# Designing a nanobody against an SCF ubiquitin ligase subunit

The target is a subunit of an SCF E3 ubiquitin ligase complex from Hymenoscyphus, or possibly one domain of it.

Target sequence: MSSSATTILTLVSEDRVNVLVDKDAISGRSSLISDLLADLDEAAAEYPIPISKVKGDILKKVVEWCEHHKDDASEPQNLAGKKVSTWDQEFFNNEDDVTFDIILAANFLEIKGLLHLGVKLVANQIRGLNAQQIREKFGLEDDLTPEEKDRIRRENAWADDL

Starting nanobody: QVQLQESGGGLVQAGGSLRLSCAASGNSISRLVMGWYRQAPGKEREFVAAITSDGGTAYADSVKGRFTISRDNAKNTVYLQMNSLKPEDTAVYYCASTTQLYWGQGTQVTVSS

Folding the sequences together gives this model.
């Protein structure tokens, strides 16, 4: 019988921190990791897997989320209109830069559930803020070209009306 | 919050055995990947063994075949069976989640020759 028996992967962060993770938890949530493992034989999967775009402290949080939700994949996502769980709210109870780093890591690792959750929570924080208030809240620099500013204004006209 | 408490350390002669226990309280560790780490005087803390929520294991090369990690989720407890101990195994042993978000206080293991 195939013993895809549960194994532990080693991920190596951008800053060279080793992070151990349940293989099934991360591959069940990350299509990047799932696709990578599908291309590797079992011996190759025992090598550390570099995660070049994610710092170690953020990678640890991503892994925590994936392991916590390991068994949830077959259920409540189709009920996604429901409230964010207390655990998920506390998971994202961080400084804004950590929250953005988690969102960026979820995008890079193709962890749709974590990405959508993070975006939803940020959207709730900015409800009712205009583009200038959003820039001030998140410390964004105004270094865009005039063309980029024009494009952003057109694409976000609803935010200016708020 | 999870609080972790190790026990079972002590002094043992080379070739002997010890069994470490890590009792968790506060919250269940059943979803966590749990591990043992050790730190010898003057050295960096190093990975020893880990166990997934459903029993998959990994070991450092230096302990493979001699150490066995196990868990009993009903008792919220993780174990490390250490056999064929060597003086090089002398260290403080820590129970932790492998994300290193939760750590125990450590238990001393001393292996005399």
């Amino acid at each position: 019988m195939s013993s895809s028996a549960t194994t532990i992967l080693t991920l190596v962060s951008e800053d060279r921190v080793n992070v151990l993770v349940d293989k099934d938890a991360i591959s069940g949530r990350s299509s990047l990791i799932s696709d990578l493992l599908a291309d590797l034989d079992e011996a190759a999967a025992e090598y550390p897997i570099p995660i070049s775009k994610v710092k170690g402290d953020i990678l640890k949080k991503v892994v925590e989320w994936c392991e916590h939700h390991k068994d949830d994949a077959s259920e409540p996502q189709n009920l996604a209109g429901k409230k964010v769980s207390t655990w998920d709210q506390e998971f994202f109870n961080n400084e804004d830069d950590v929250t953005f780093d988690i969102i960026l890591a979820a995008n890079f690792l193709e962890i749709k559930g974590l990405l959508h959750l993070g975006v939803k929570l940020v959207a709730n924080q900015i409800r009712g803020l205009n583009a200038q208030q959003i820039r001030e809240k998140f410390g964004l620099e105004d270094d865009l070209t005039p063309e980029e500013k024009d494009r952003i204004r057109r694409e976000n006209a609803w935010a200016d009306d708020l | 919050q999870v609080q972790l408490q190790e026990s079972g350390g002590g002094l043992v002669q080379a070739g002997g055995s010890l069994r470490l226990s890590c009792a968790a309280s506060g919250n269940s560790i059943s979803r966590l990947v749990m591990g043992w780490y050790r730190q010898a005087p003057g050295k960096e803390r190093e990975f020893v063994a880990a166990i997934t929520s459903d029993g998959g294991t990994a070991y450092a090369d230096s302990v493979k075949g001699r150490f066995t990690i196990s868990r009993d989720n009903a008792k919220n407890t993780v174990y490390l069976q250490m056999n064929s101990l060597k003086p090089e195994d002398t260290a403080v042993y820590y129970c932790a989640s492998t994300t290193q978000l939760y750590w125990g206080q450590g238990t001393q293991v001393t292996v005399s020759s």

The site joins target strands carrying I8, L20 and D22 to a helix carrying V63, E67 and H68, followed by K70 and D72. All structures and binding changes here come from a computer model of the interface, not from measurement. Numbering is sequential along each chain. Mutated residues always belong to the binder, and the residues they touch belong to the target.

## The three CDRs across the site

What does A50→T/Y102→A do, given that A50 in CDR2 only grazes target I8 and Y102 in CDR3 only grazes E64?

Predicted affinity falls sharply, and the mutant cannot be placed reliably. These residues may support the nanobody's own shape, since their light contacts do not explain the loss.

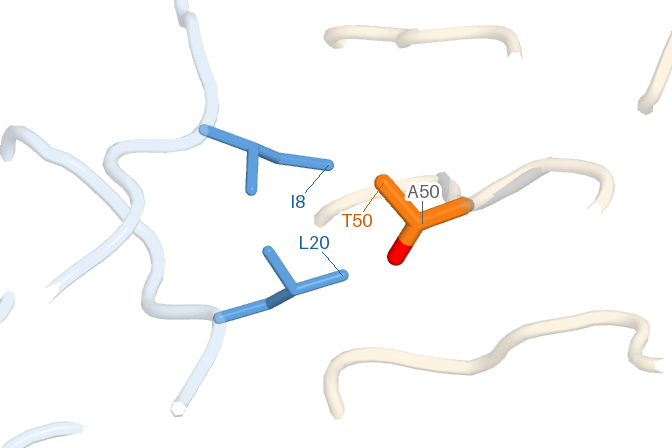
A50→T on the earlier pose, with the old side chain gray, the new one orange, and target I8 and L20 blue. In every panel, a dashed line is a polar contact in that particular model; a bond that most other predictions lack is treated as absent in the text.

In CDR1, R31 lies against target H68, hydrogen-bonds to its backbone and forms a salt bridge with D72, while I51 in CDR2 brushes I8. How does R31→Y/I51→Y fare?

The modelled interface deteriorates greatly, leaving no dependable pose. Tyrosine cannot keep the salt bridge, and a ring at the usually inward-facing position 51 could distort CDR2, but this mutant cannot separate the two.

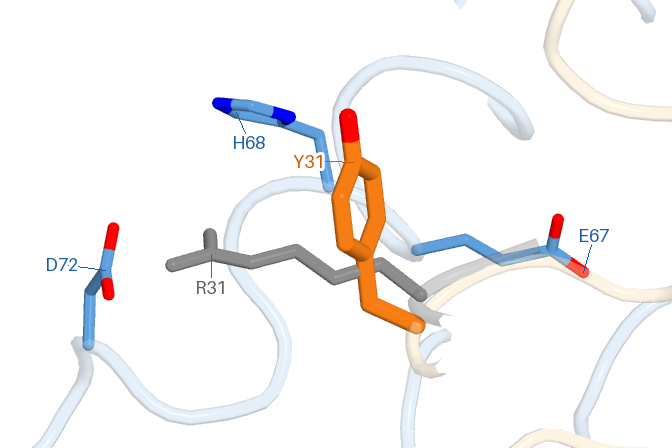
R31→Y on the earlier pose, with target E67, H68 and D72.

T99 in CDR3 rests on target V63. What follows from T99→N?

Predicted affinity rises greatly, making this the running best. N99 touches K60 as well as V63. Binder Q100 and L101 also gain contact with K60, and Q100 hydrogen-bonds to the target's N18 backbone. Replacing a beta-branched side chain may let the loop settle closer.

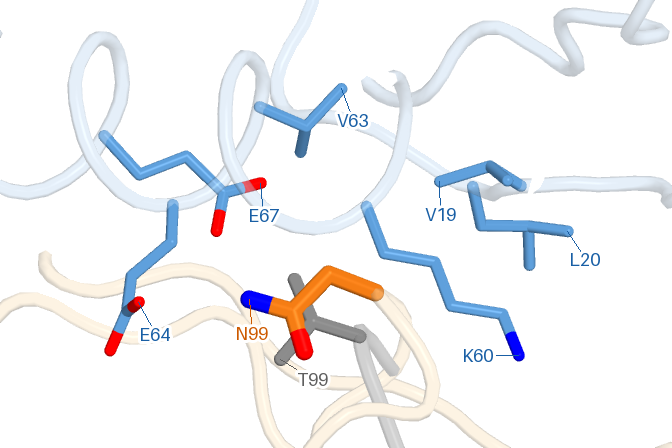
T99→N among target V19, L20, K60, V63 and E64.

Binder A58 now skims target I8, Q100 meets N18 and K60, and L101 lies along K60, K61 and E64. What about A58→K/Q100→G/L101→I?

The modelled interface improves, and all three mutations carry forward. In a shifted pose, K58 reaches I8 and L20, I101 keeps leucine's partners, and G100 makes no lasting contact. Lysine's long hydrocarbon stem may suit the nonpolar strand residues, though no mutation can be credited alone.

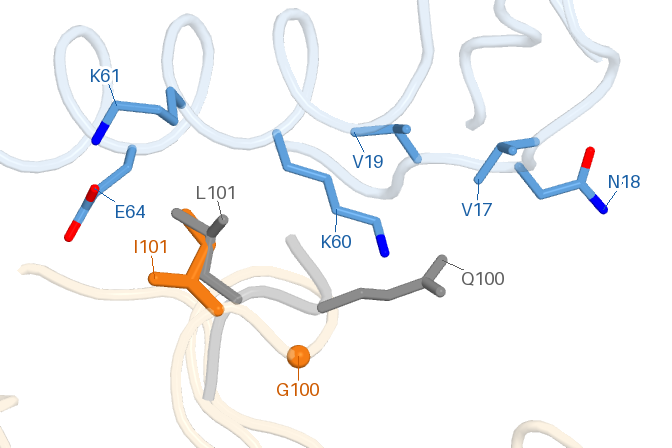
L101→I and Q100→G near target N18, K60, K61 and E64.

## CDR1 and CDR2 around the end of the helix

R31 still holds target H68 and D72, T52 sits against I8 and D22, and D54 forms a salt bridge with K70 near the like-charged D71. What comes of R31→S/T52→F/D54→Y?

There is a steep fall in predicted affinity, and no credible pose. Removing two salt bridges and crowding CDR2 with rings are both plausible causes.

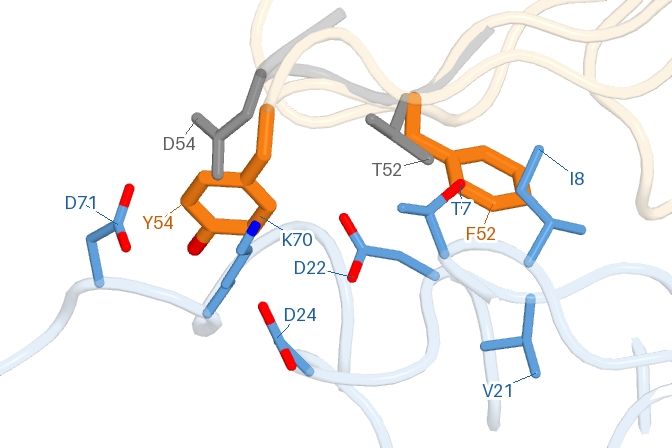
D54→Y and T52→F on the earlier pose, with target I8, D22, K70 and D71.

How does L32→I/D54→G/G100→Q compare, when L32 grazes target E64 and E67, D54 pairs with K70, and G100 has no steady partner?

The modelled interface deteriorates. Q100 regains N18 and K60, but G54 only brushes K70 and I32 only brushes E67. Losing the salt bridge may outweigh the recovered contacts.

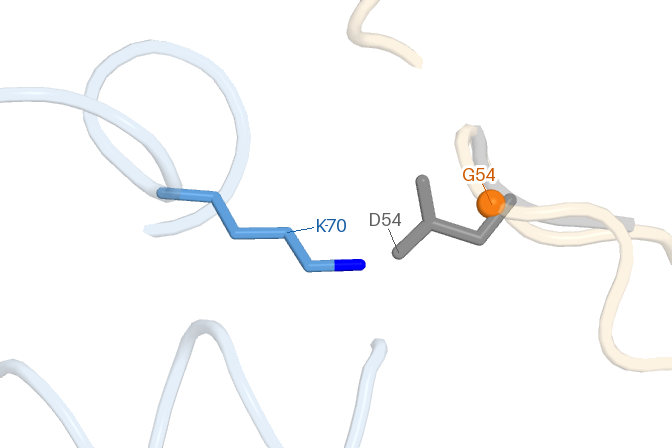
D54→G beside target K70.

Binder V33 touches target D22 and E67, with a backbone hydrogen bond to the latter. R31 engages H68 and D72, and G56 skims T7 and I8. What does R31→H/V33→Y/G56→S bring?

Predicted affinity falls a long way, and the placement becomes uncertain. Tyrosine may be too large for position 33, and histidine is unlikely to preserve arginine's salt bridge.

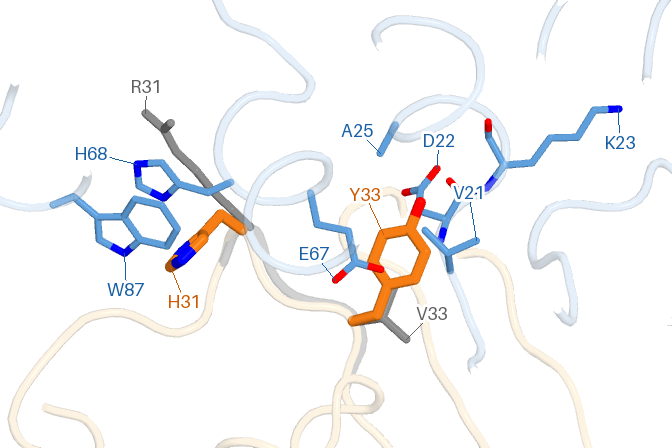
V33→Y and R31→H on the earlier pose, with target D22, E67, H68 and W87.

With R31 still on target H68 and D72, and V33 on D22 and E67, what is the effect of R31→Y/V33→S?

Predicted affinity rises, and this mutant becomes the running best. Y31 lies against E64, E67, H68 and W87 and hydrogen-bonds to E64. S33 keeps the backbone bond to E67 and adds another hydrogen bond to it, while binder T98 gains bonds to the target's L20 backbone. Together these seem to repay the lost salt bridge. They also cast suspicion on I51→Y in the earlier pairing, although the background differed.

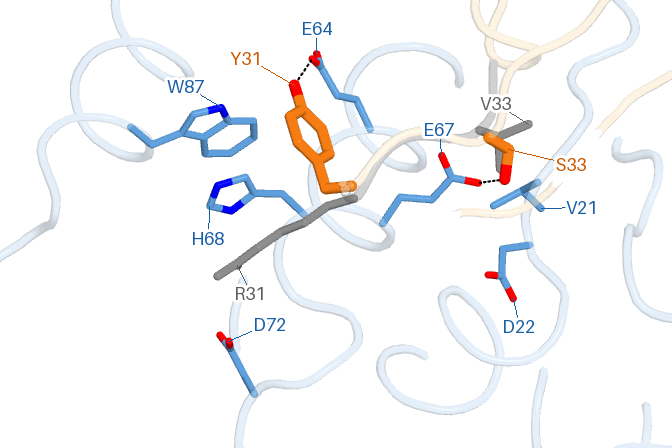
R31→Y and V33→S with target D22, E64, E67, H68, D72 and W87.

## The helix face and the neighbouring strands

Y31 spans target E64, E67, H68 and W87, and T98 rests on L20 and bonds to its backbone. What happens with Y31→S/T98→F?

The modelled interface deteriorates severely, with no trustworthy pose. Serine probably covers too little of the helix, and phenylalanine may push CDR3 off the strand.

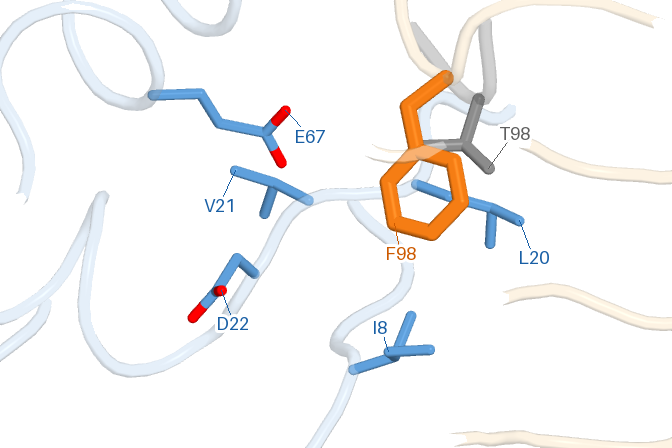
T98→F with target I8, L20, V21, D22 and E67.

Y31 covers the helix and target W87, S33 bonds to E67, and N99 now only brushes V19, L20, K60, V63 and E64. Where does Y31→R/S33→V/N99→S lead?

It leads to a large fall in predicted affinity. R31 returns to H68 without the D72 salt bridge, V33 touches D22 and E67 without hydrogen bonds, and S99 makes only light contact. Undoing the previous gain likely explains part of the loss, while the share of N99→S is unknown.

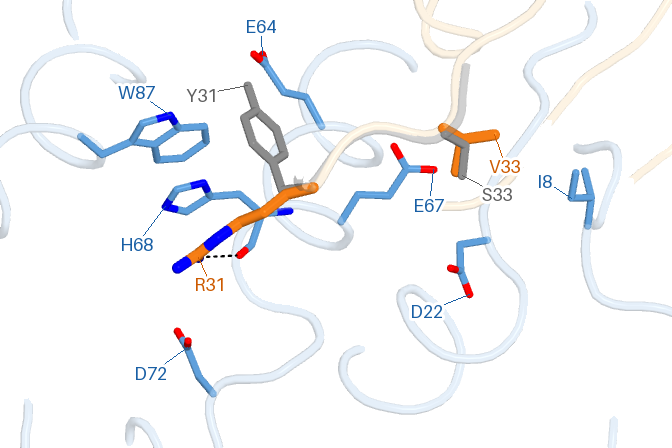
Y31→R and S33→V with target D22, E64, E67, H68 and W87.

T52 nestles against target I8 and D22. What does T52→F do alone?

Predicted affinity falls steeply, and no reliable pose emerges. The space beside these strands probably fits threonine but not a ring, which may also help explain the earlier mutant containing F52.

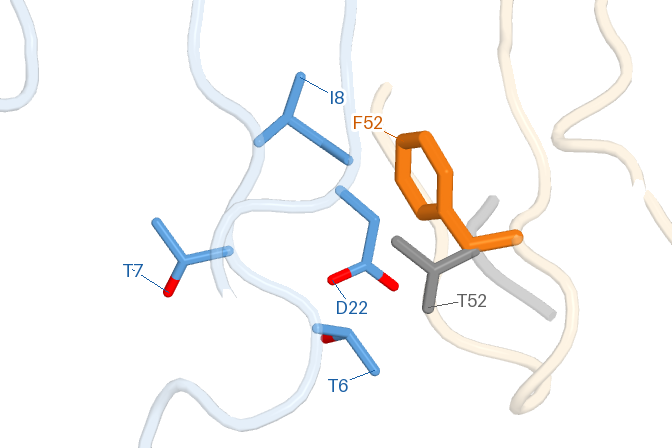
T52→F beside target T6, T7, I8 and D22.

And Y31→E, replacing the ring that meets target E64, E67, H68 and W87?

The modelled interface deteriorates greatly. The pose shifts, E31 finds no stable partner, and binder Y102 no longer lies against target E64. Glutamate gives up the aromatic surface and is probably repelled by the target's E64 and E67.

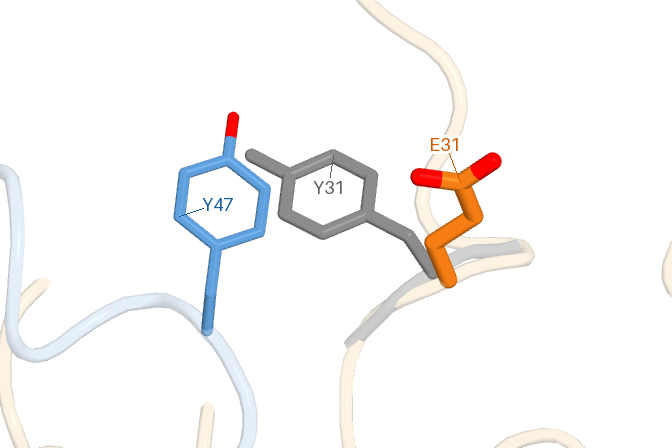
Y31→E with target Y47, the old binder laid onto the new pose.

T52 contacts target I8 and D22, G56 grazes T7, and T98 is hydrogen-bonded to L20. How does T52→S/G56→I/T98→E turn out?

Predicted affinity falls heavily, and the pose is unresolved. Glutamate may sit poorly between nonpolar L20 and the target's nearby acids, but either CDR2 mutation could contribute.

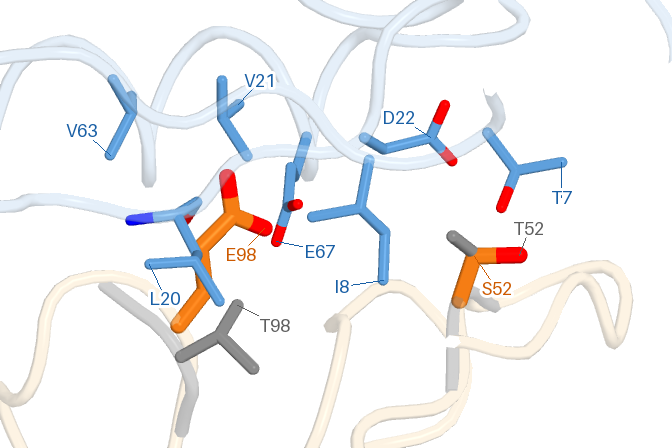
T98→E and T52→S on the earlier pose, with target I8, L20, D22 and E67.

D54 pairs with target K70 while lying near acidic D22 and D24. T52 touches I8 and D22, and N99 skims both strand and helix. What results from T52→N/D54→Y/N99→L?

The modelled interface deteriorates sharply. The nanobody moves to another surface, where N52 brushes N93, Y54 meets N93 and hydrogen-bonds to Q125, and L99 touches F138. The move suggests that the mutant fits the original site poorly.

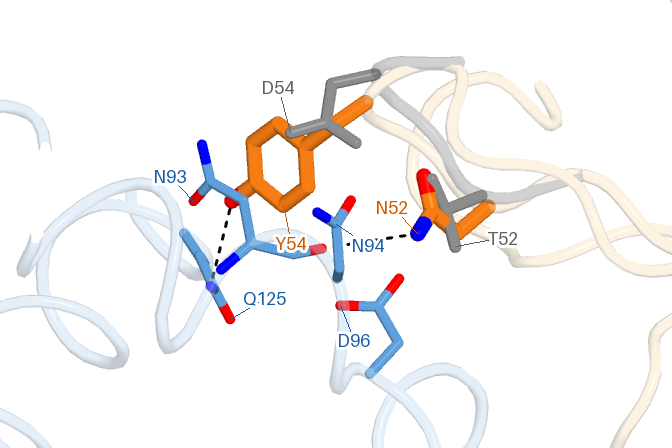
D54→Y and T52→N with target N93 and Q125, the old binder laid onto the new pose.

Y31 lies on the helix and target W87, K58 on I8, and I101 on K60 and E64. What do the bulkier residues of Y31→W/K58→Y/I101→F do?

Predicted affinity falls far, with no convincing placement. Tryptophan lacks tyrosine's hydroxyl for bonding to E64, and any of the three rings might crowd the interface.

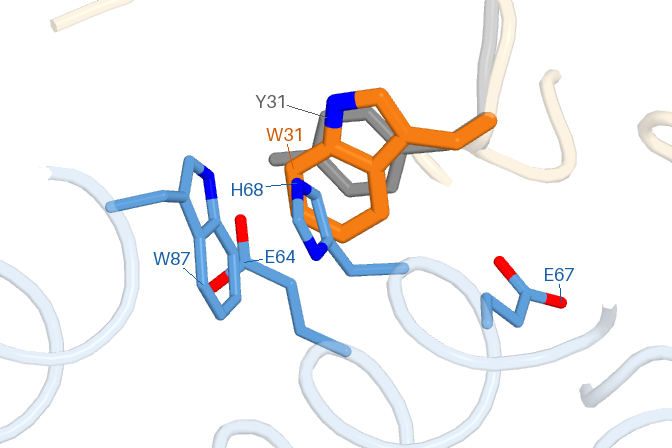
Y31→W on the earlier pose, with target E64, E67, H68 and W87.

S33 bonds to target E67, T52 meets I8 and D22, and G100 just reaches K60. What of S33→G/T52→S/G100→L?

A large deterioration of the modelled interface follows, and the pose is uncertain. Trimming the hydroxyl at 33 and the methyl at 52 may loosen the fit, while leucine may constrain CDR3.

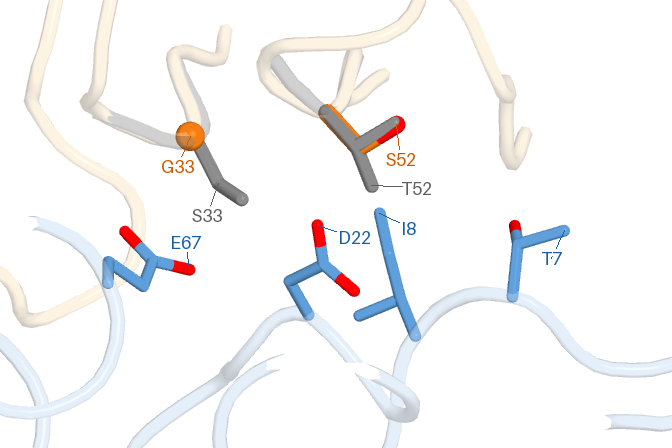
T52→S and S33→G on the earlier pose, with target T7, I8, D22 and E67.

How does S33→D/S53→L fare, with S33 hydrogen-bonded to target E67 and S53 lightly touching D22 and K70?

Predicted affinity falls sharply, and the model settles on no clear pose. Aspartate would face E67 with a negative charge in place of a hydrogen-bond donor, a likely penalty, though leucine's bulk may also matter.

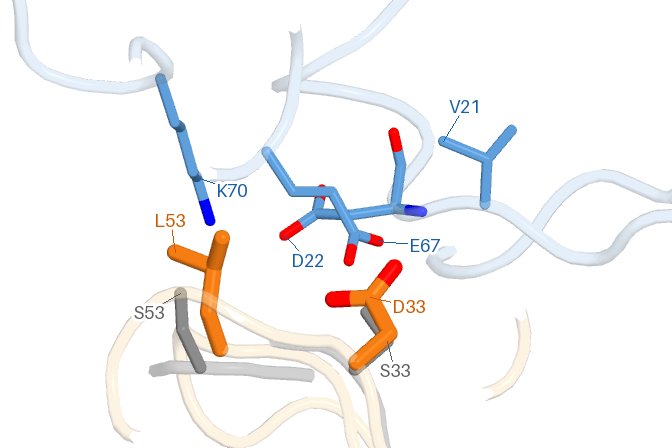
S33→D and S53→L on the earlier pose, with target V21, D22, E67 and K70.

Y31 rests on target E64, E67, H68 and W87, while G100 skims K60. What does Y31→N/G100→S change?

The modelled interface deteriorates greatly. In a different pose, N31 merely grazes target P48 and S100 has no steady partner. Asparagine is probably too small to replace the ring, though its effect is not isolated.

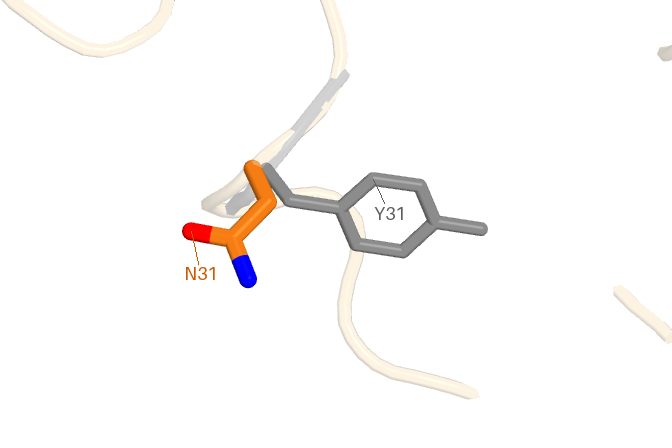
Y31→N, the old binder laid onto the new pose, with no target residue near enough to draw.

## The whole interface

The best design overall carries R31→Y/V33→S/A58→K/T99→N/Q100→G/L101→I. Its predicted affinity is far above that of the start, and its interface is modelled with confidence.

Final nanobody: QVQLQESGGGLVQAGGSLRLSCAASGNSISYLSMGWYRQAPGKEREFVAAITSDGGTKYADSVKGRFTISRDNAKNTVYLQMNSLKPEDTAVYYCASTNGIYWGQGTQVTVSS

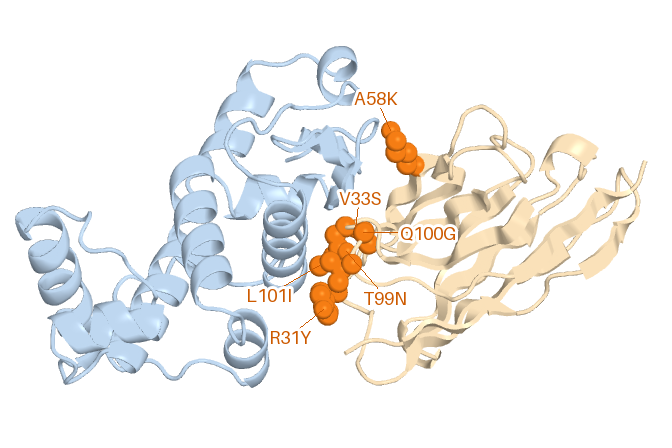
The final complex, with the target pale blue, the binder pale orange and the mutated side chains as orange spheres.

On the helix, the predictions favor neutral hydrogen-bond donors facing the target's glutamates. Binder Y31 bonds to E64 while covering E67, H68 and W87, the small S33 bonds to E67, and Y102 bonds to E64. In CDR3 they favor asparagine over threonine at 99, and the best design has an aliphatic residue at 101 against target K60 and E64.

Along the strands, they favor compact threonines in the binder, with T52 against target I8 and D22 and T98 bonded to the L20 backbone. Binder F47 and K58 cover target L20 and I8 respectively, T57 makes a backbone hydrogen bond to target T7, and acidic D54 pairs with target K70.

The clearest things to avoid, each predicted from a single mutation, are glutamate at binder position 31 and phenylalanine at 52. Combined mutants argue more tentatively against small residues at 31, bulk or negative charge at 33 and 98, and losing the acid at 54.